A histidine sits on an exposed strand of this target, offering both a polar ring and backbone hydrogen bonds beside the hydrophobic face of a helix. The target is a universal stress protein family protein from Micromonospora peucetia, possibly a single domain of it, and the binder is a nanobody. All structures and binding changes here are computed predictions, not observations.

Target sequence: MTVLLGYVPSALGEAALRAVVEQARFRDEPVLVVNTSRGDAYADPRFAQESDLARVVRELTAEGIPHAIRQLMRGRDAAEEITEIVEAEEISLVVIGSRHRR

Starting nanobody: QVQLVESVGGLVQPGDSLRLSCAASGPTVFINVMAWFRQVPGKEREFVSHISYDGRTNYADSVEGRFTISRDSAKRTVYLQMNTLAPEDTAAYYCAAGLWGPLNVRDPSNMDSWGQGTLVTVSS

Predicted complex (target, then binder):
Amino acid sequence: MTVLLGYVPSALGEAALRAVVEQARFRDEPVLVVNTSRGDAYADPRFAQESDLARVVRELTAEGIPHAIRQLMRGRDAAEEITEIVEAEEISLVVIGSRHRR
Amino acid sequence: QVQLVESVGGLVQPGDSLRLSCAASGPTVFINVMAWFRQVPGKEREFVSHISYDGRTNYADSVEGRFTISRDSAKRTVYLQMNTLAPEDTAAYYCAAGLWGPLNVRDPSNMDSWGQGTLVTVSS
């Protein structure tokens, strides 16, 4: 079972990261971080820069939480990408730091 | 799903150099670690070198100072520059990718994807 974090590089995204750390520790589960863009990655503020992802990796590593990053540029909505992952993988919890979550 | 494709290896003489490459493909891929391993028939797969997402590198003692791992600016291709090759470097060389962290990069069981391998032969 895996905790999924829908990450965006924003204040809400950072708050979601903190919540995921707590949940992953409580559940004793790894974290899958998903970041996606609907279009041109450098123009999309939801698409994480390399430095943003490096910070996420450093924090999860410091907390001793197994993790992986899945950054996707398929021009699809974040909810669509997350839904496919939930259907294909064993996800116990989804945490989103965006107002676009439905 | 990360797919890894190594360059063609070769037959070389002792003292020669050879450069291997490994291209990662997929929609968009964040890879924690790219690594090179090698295997002589009948023996266990042996760590050669790695490069982490933040650019940190490490080498097996047997190749340090002779081999250099590097990565292109797009971080989709890694290279292994092999200098001063010797007969004991003869092996099948495998590119590997580790997607999960933290991980022990020297342990092949921690790698999530593997290339098909490419043969490097150093004549004796």

Numbering runs sequentially along each chain rather than by an antibody scheme. Every replacement is in the binder.

Does W to M at position 100 outperform the starting design? No, it is predicted to bind more weakly. In CDR3, W100 lies against the target's P30, V31, P66, H67 and A68, and with methionine no reliable pose emerges. A flexible chain probably cannot cover this patch as the broad indole ring does.

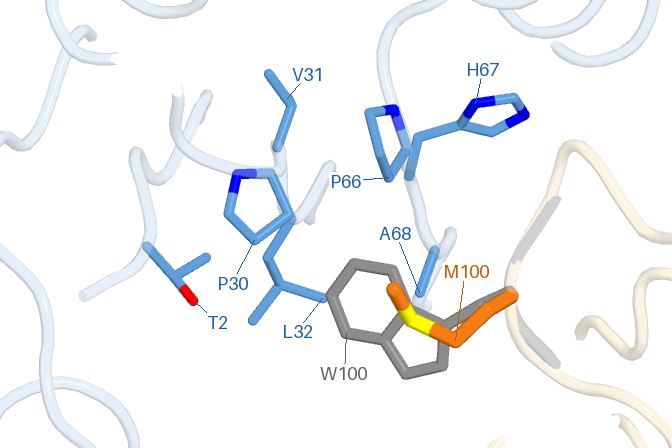
W to M at position 100 near target P30, V31, P66, H67 and A68, with the old side chain gray, the new one orange and target residues blue. Throughout, dashed lines are the polar contacts of just the one model drawn; only those that persist from model to model count as bonds in the text.

What is the call on F to T at position 30? Indifferent; predicted binding is flat. In CDR1, F30 rests on target L53, V57 and I69. Threonine keeps only I69 but adds hydrogen bonds to its backbone, while binder Y53 picks up target L53 and I69. These gains may offset the lost ring, but phenylalanine stays.

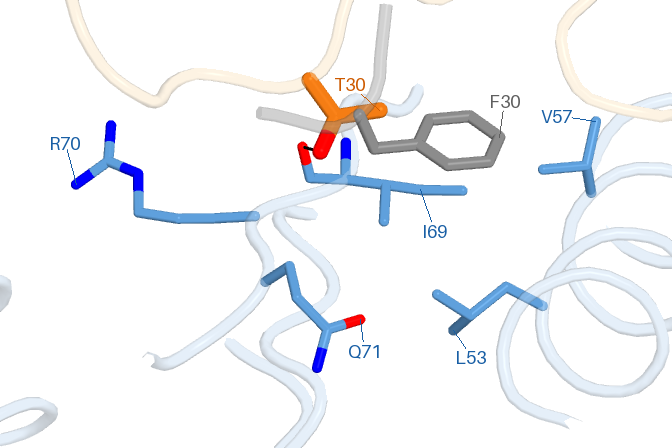
F to T at position 30, with target L53, V57 and I69.

How does F to Y at position 30 bind compared with the starting design? About equally, by prediction. Tyrosine meets the same target residues, L53, V57 and I69, and its hydroxyl finds no partner. The starting design stands.

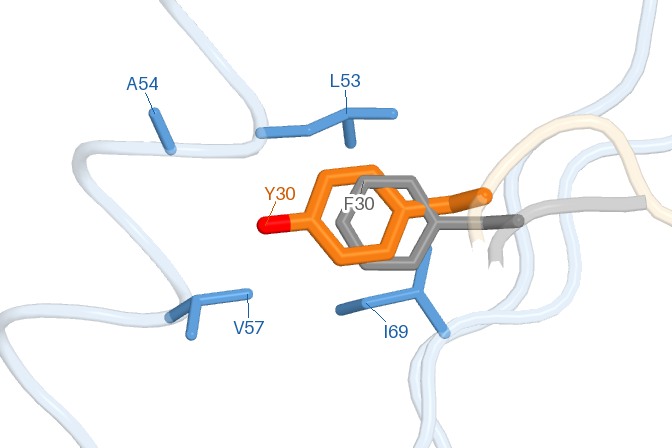
F to Y at position 30, with target L53, A54, V57 and I69.

Does a mutant with N to M at position 32, G to N at 101 and L to Y at 103 outperform the starting design? Yes, it is predicted to bind better, and it becomes the best design so far. N32 only grazed target V57 and H67, whereas M32 settles against V57. N101 keeps glycine's backbone pairing with target H67, rests against that residue, and hydrogen bonds to both it and T61. Neither residue at 103 makes a lasting contact, though binder P102 now meets target P66. The new contacts suit the local chemistry, but no single replacement can be credited.

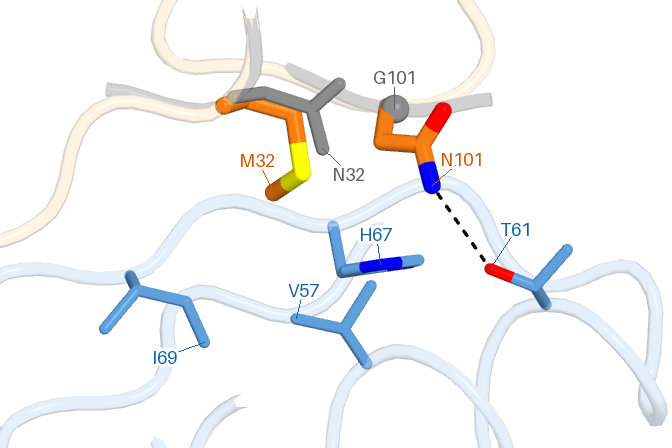
G to N at position 101 and N to M at 32, with target V57, T61, H67 and I69.

Should we keep F to Y at position 30 together with W to L at 100 and P to Q at 102? No; predicted binding falls sharply, with no dependable pose. The original side chains covered the target's helix face, the patch around H67, and P66, respectively. Losing tryptophan is a likely cause, given the methionine result, but this mutant does not isolate it.

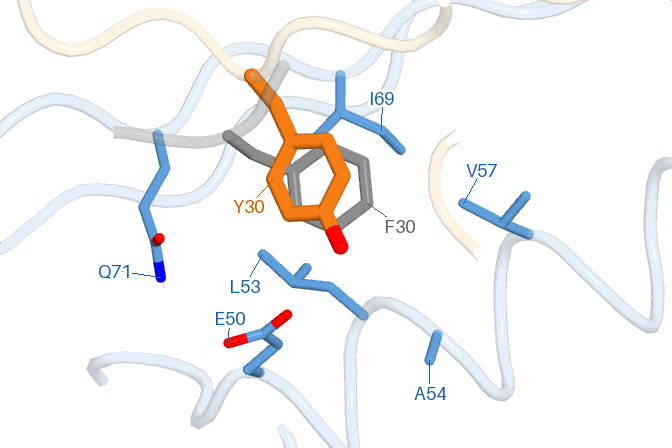
F to Y at position 30, with target E50, L53, V57 and I69.

How does F to T at position 30 compare when made in the best design so far? It is predicted to bind much more tightly, and it is carried forward. Threonine touches only target I69, giving up L53 and V57. Binder M32 gains target A68 and I69, and binder Y53 gains target L53, although W100 and P102 lose their hold on target P66. The smaller residue may let its neighbours settle closer. The same replacement was neutral earlier, so its value seems to depend on the surrounding residues.

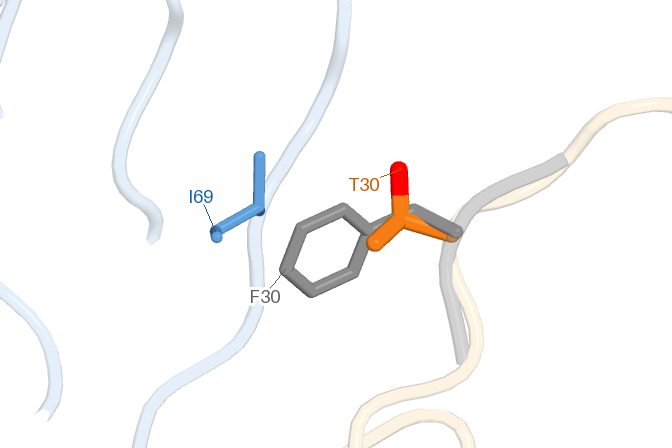
F to T at position 30 beside target I69, with the old binder laid onto the new pose.

Does Y to A at position 53 outperform the best design so far? No, it is predicted to be far weaker. This CDR2 tyrosine spans target L53, A54, V57 and I69, whereas alanine meets only target F47 in a shifted pose. Binder D54 loses target A54, and framework K75 loses its salt bridge to target E50. The ring appears to anchor the nanobody across helix and strand.

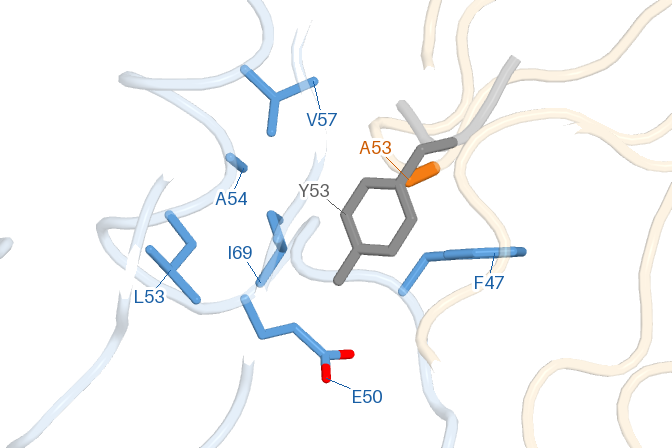
Y to A at position 53, with target F47, E50, L53, A54, V57 and I69.

Is R to K at position 56 worth keeping? It makes no real difference to predicted binding, so arginine stays. R56, in CDR2, just brushes target T61, and lysine has no stable contact. There seems to be little here to lose.

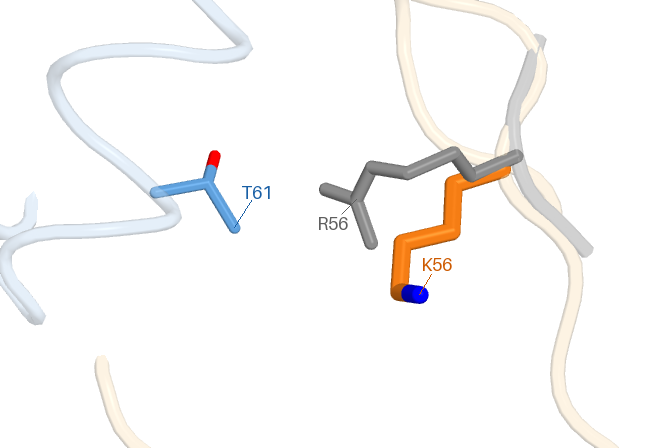
R to K at position 56, with target T61.

How does a mutant with M to A at position 32, R to M at 56 and Y to F at 103 bind? Far more weakly than the best design so far, by prediction. M32 lay against target A68 and I69, while alanine hardly reaches H67 and I69. M56 loses the faint touch on target T61, and F103 only skims target G64 and P66, where tyrosine rested on G64. A gap left at 32 is a plausible cause, though the three effects cannot be separated.

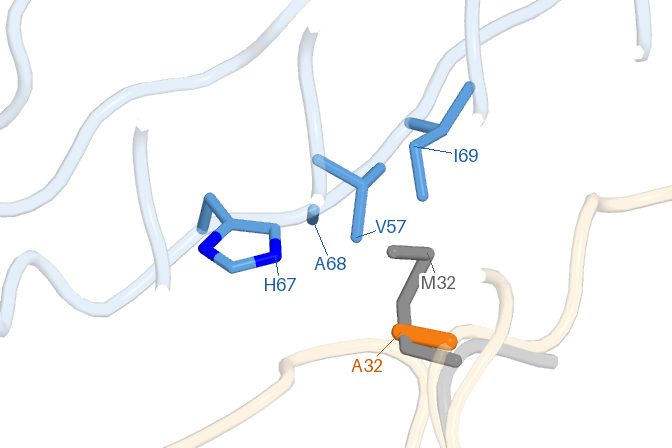
M to A at position 32, with target V57, H67, A68 and I69.

Does Y to M at position 103 outperform the best design so far? No, they are predicted to perform alike, and tyrosine stays. Methionine keeps the contact with target G64 and adds P66. This loop at the edge of the site apparently accepts either side chain.

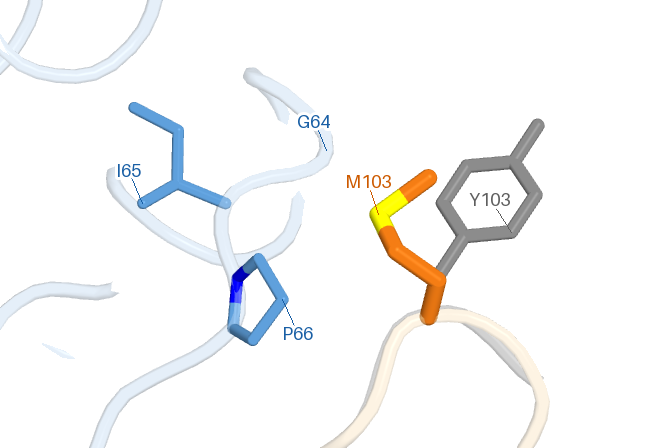
Y to M at position 103, with target G64, I65 and P66.

What is the call on T to I at position 30, M to Y at 32 and D to M at 54? Cut; predicted binding is much worse, and no convincing pose is found. T30 and M32 sat against the target strand at A68 and I69, and binder D54 against the target helix at A54, V57 and R58. All three replacements add bulk, so crowding is possible, but the culprit is unknown.

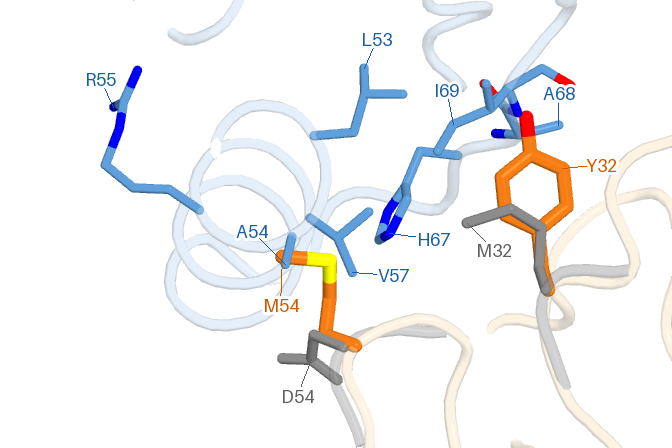
M to Y at position 32 and D to M at 54 near target A54, V57, A68 and I69, with the mutant laid onto the earlier pose.

How does P to G at position 102 compare with the best design so far? It is predicted to bind more tightly, and it is carried forward. Both residues make only glancing contact with target P66. Binder Y103 now leans on P66, while W100 loses target L32. These small shifts hardly explain the gain, though a more flexible backbone may help CDR3 fit.

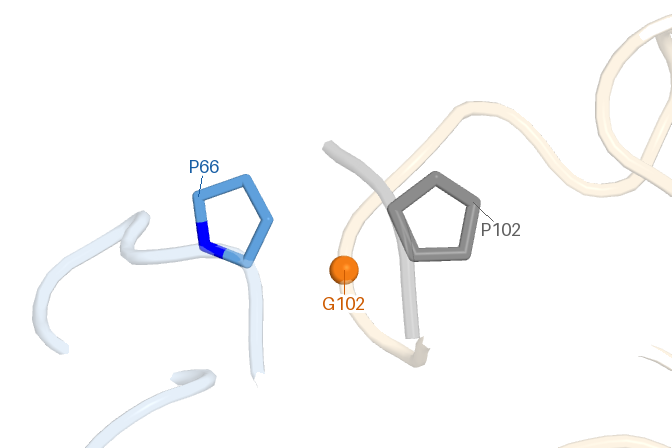
P to G at position 102, with target P66.

Does N to Y at position 101 outperform the best design so far? No, its predicted binding is weaker. Tyrosine keeps the backbone pairing with target H67 and lies against T61 and H67, and binder R56 also gains T61. However, asparagine's side-chain hydrogen bonds to those two residues disappear. This polar spot seems to reward hydrogen bonding over bulk.

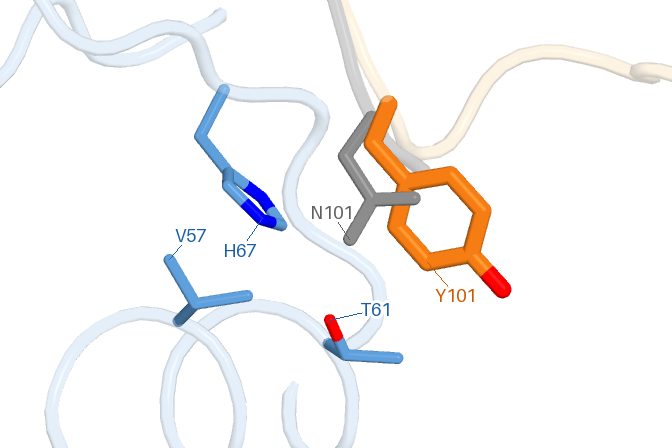
N to Y at position 101, with target V57, T61 and H67.

Should we keep M to Y at position 32, D to W at 54 and Y to R at 103? No; predicted binding drops steeply, leaving no trustworthy pose. Previously M32 met target A68 and I69, D54 met target A54 and V57, and Y103 met target P66. This is another loss with tyrosine at 32 and a larger residue at 54, which suggests limited room without showing which replacement is responsible.

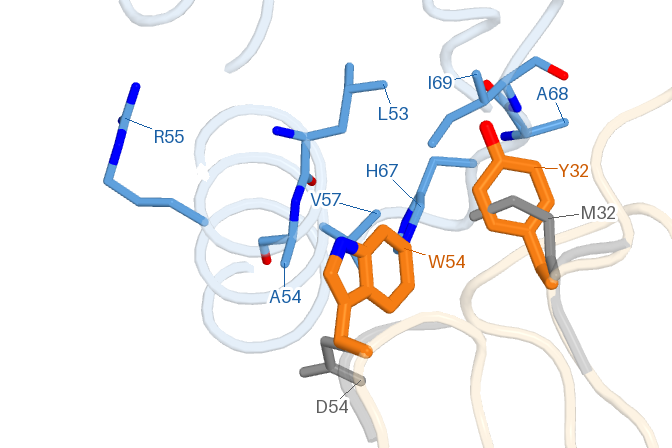
D to W at position 54 and M to Y at 32 near target A54, V57, A68 and I69, with the mutant laid onto the earlier pose.

How does T to F at position 30 bind compared with the best design so far? Much more weakly, by prediction. Phenylalanine still touches target I69, and binder W100 regains target P66. But binder Y53 loses target L53 and I69, and D54 loses target V57. With the present neighbours, the ring probably keeps CDR2 from seating closely.

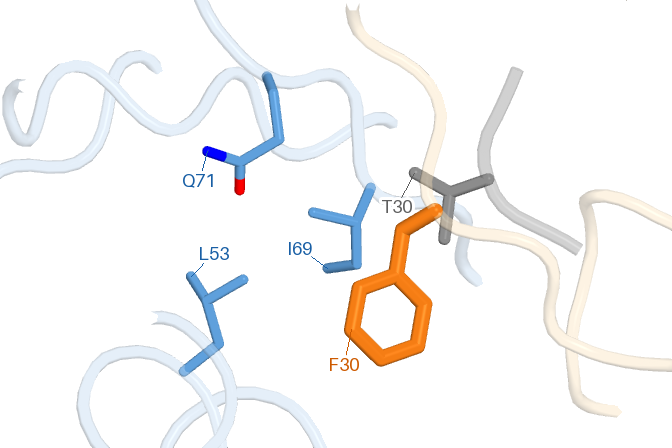
T to F at position 30, with target L53, I69 and Q71.

Does T to I at position 57 outperform the best design so far? No, predicted binding is about the same, so threonine stays. Neither side chain at this CDR2 position keeps contact with the target, so the added hydrophobic surface has no evident partner.

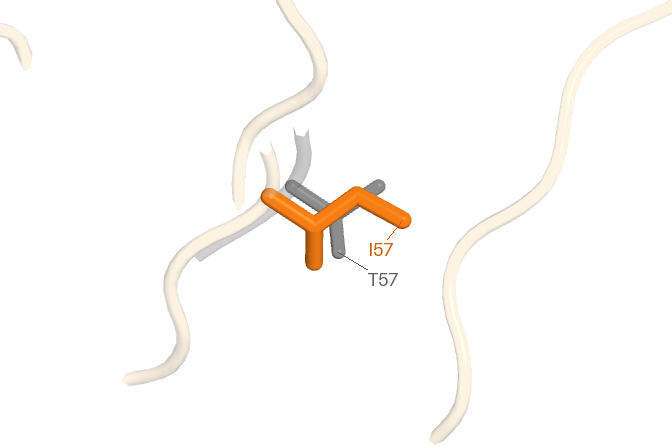
T to I at position 57, with no target residue close enough to draw.

What is the call on T to D at position 30? Cut; predicted binding is far worse, with no credible pose. Threonine rested on target I69, and aspartate would put a charge against that hydrophobic side chain. Small size alone appears insufficient.

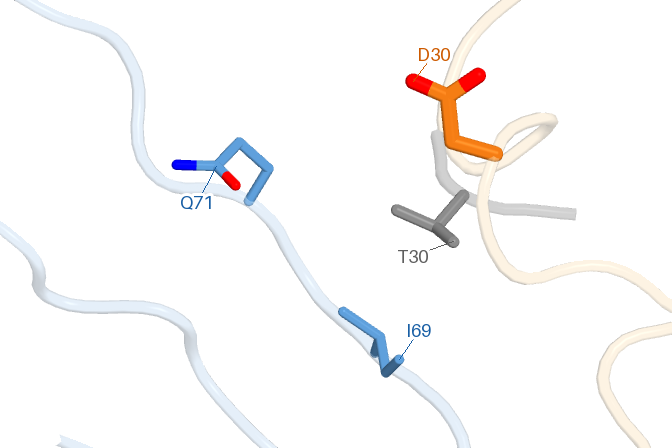
T to D at position 30 near target I69 and Q71, with the mutant laid onto the earlier pose.

The best design overall carries T30, M32, N101, G102 and Y103 as its changes from the start. It is predicted to bind far better than the starting nanobody, with a confidently modelled interface.

Final nanobody: QVQLVESVGGLVQPGDSLRLSCAASGPTVTIMVMAWFRQVPGKEREFVSHISYDGRTNYADSVEGRFTISRDSAKRTVYLQMNTLAPEDTAAYYCAAGLWNGYNVRDPSNMDSWGQGTLVTVSS

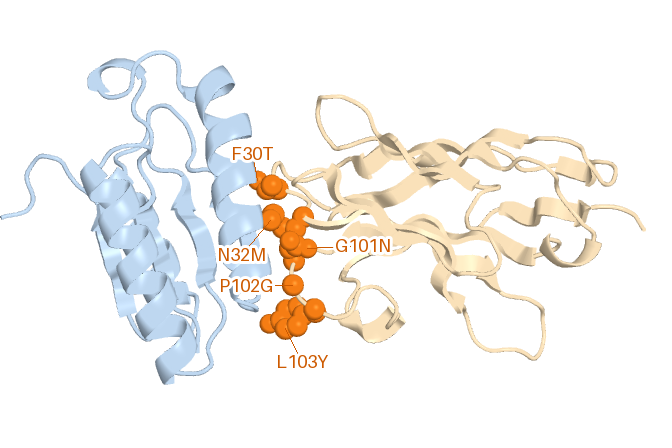
The final complex, with the target pale blue, the binder pale orange and side chains that differ from the start as orange spheres.

The predictions favor a binder with two aromatic anchors: W100 over target P30, V31, H67 and A68, and Y53 across target L53, A54, V57 and I69. Between them, they favor asparagine at 101, hydrogen bonding to target T61 and H67, and a small, uncharged threonine at 30 against target I69, alongside methionine at 32. Glycine is preferred to proline at 102. Binder D54 on the helix and the K75 salt bridge to target E50 complete the modelled interface, though neither is tested alone. Positions 56, 57 and 103 tolerate the single replacements tried.

The predictions argue against shrinking either anchor, tyrosine at 101, aspartate at 30, or phenylalanine at 30 once M32, N101 and Y103 are in place. Extra bulk at 32 and 54 is also suspect, though that evidence comes only from combined replacements.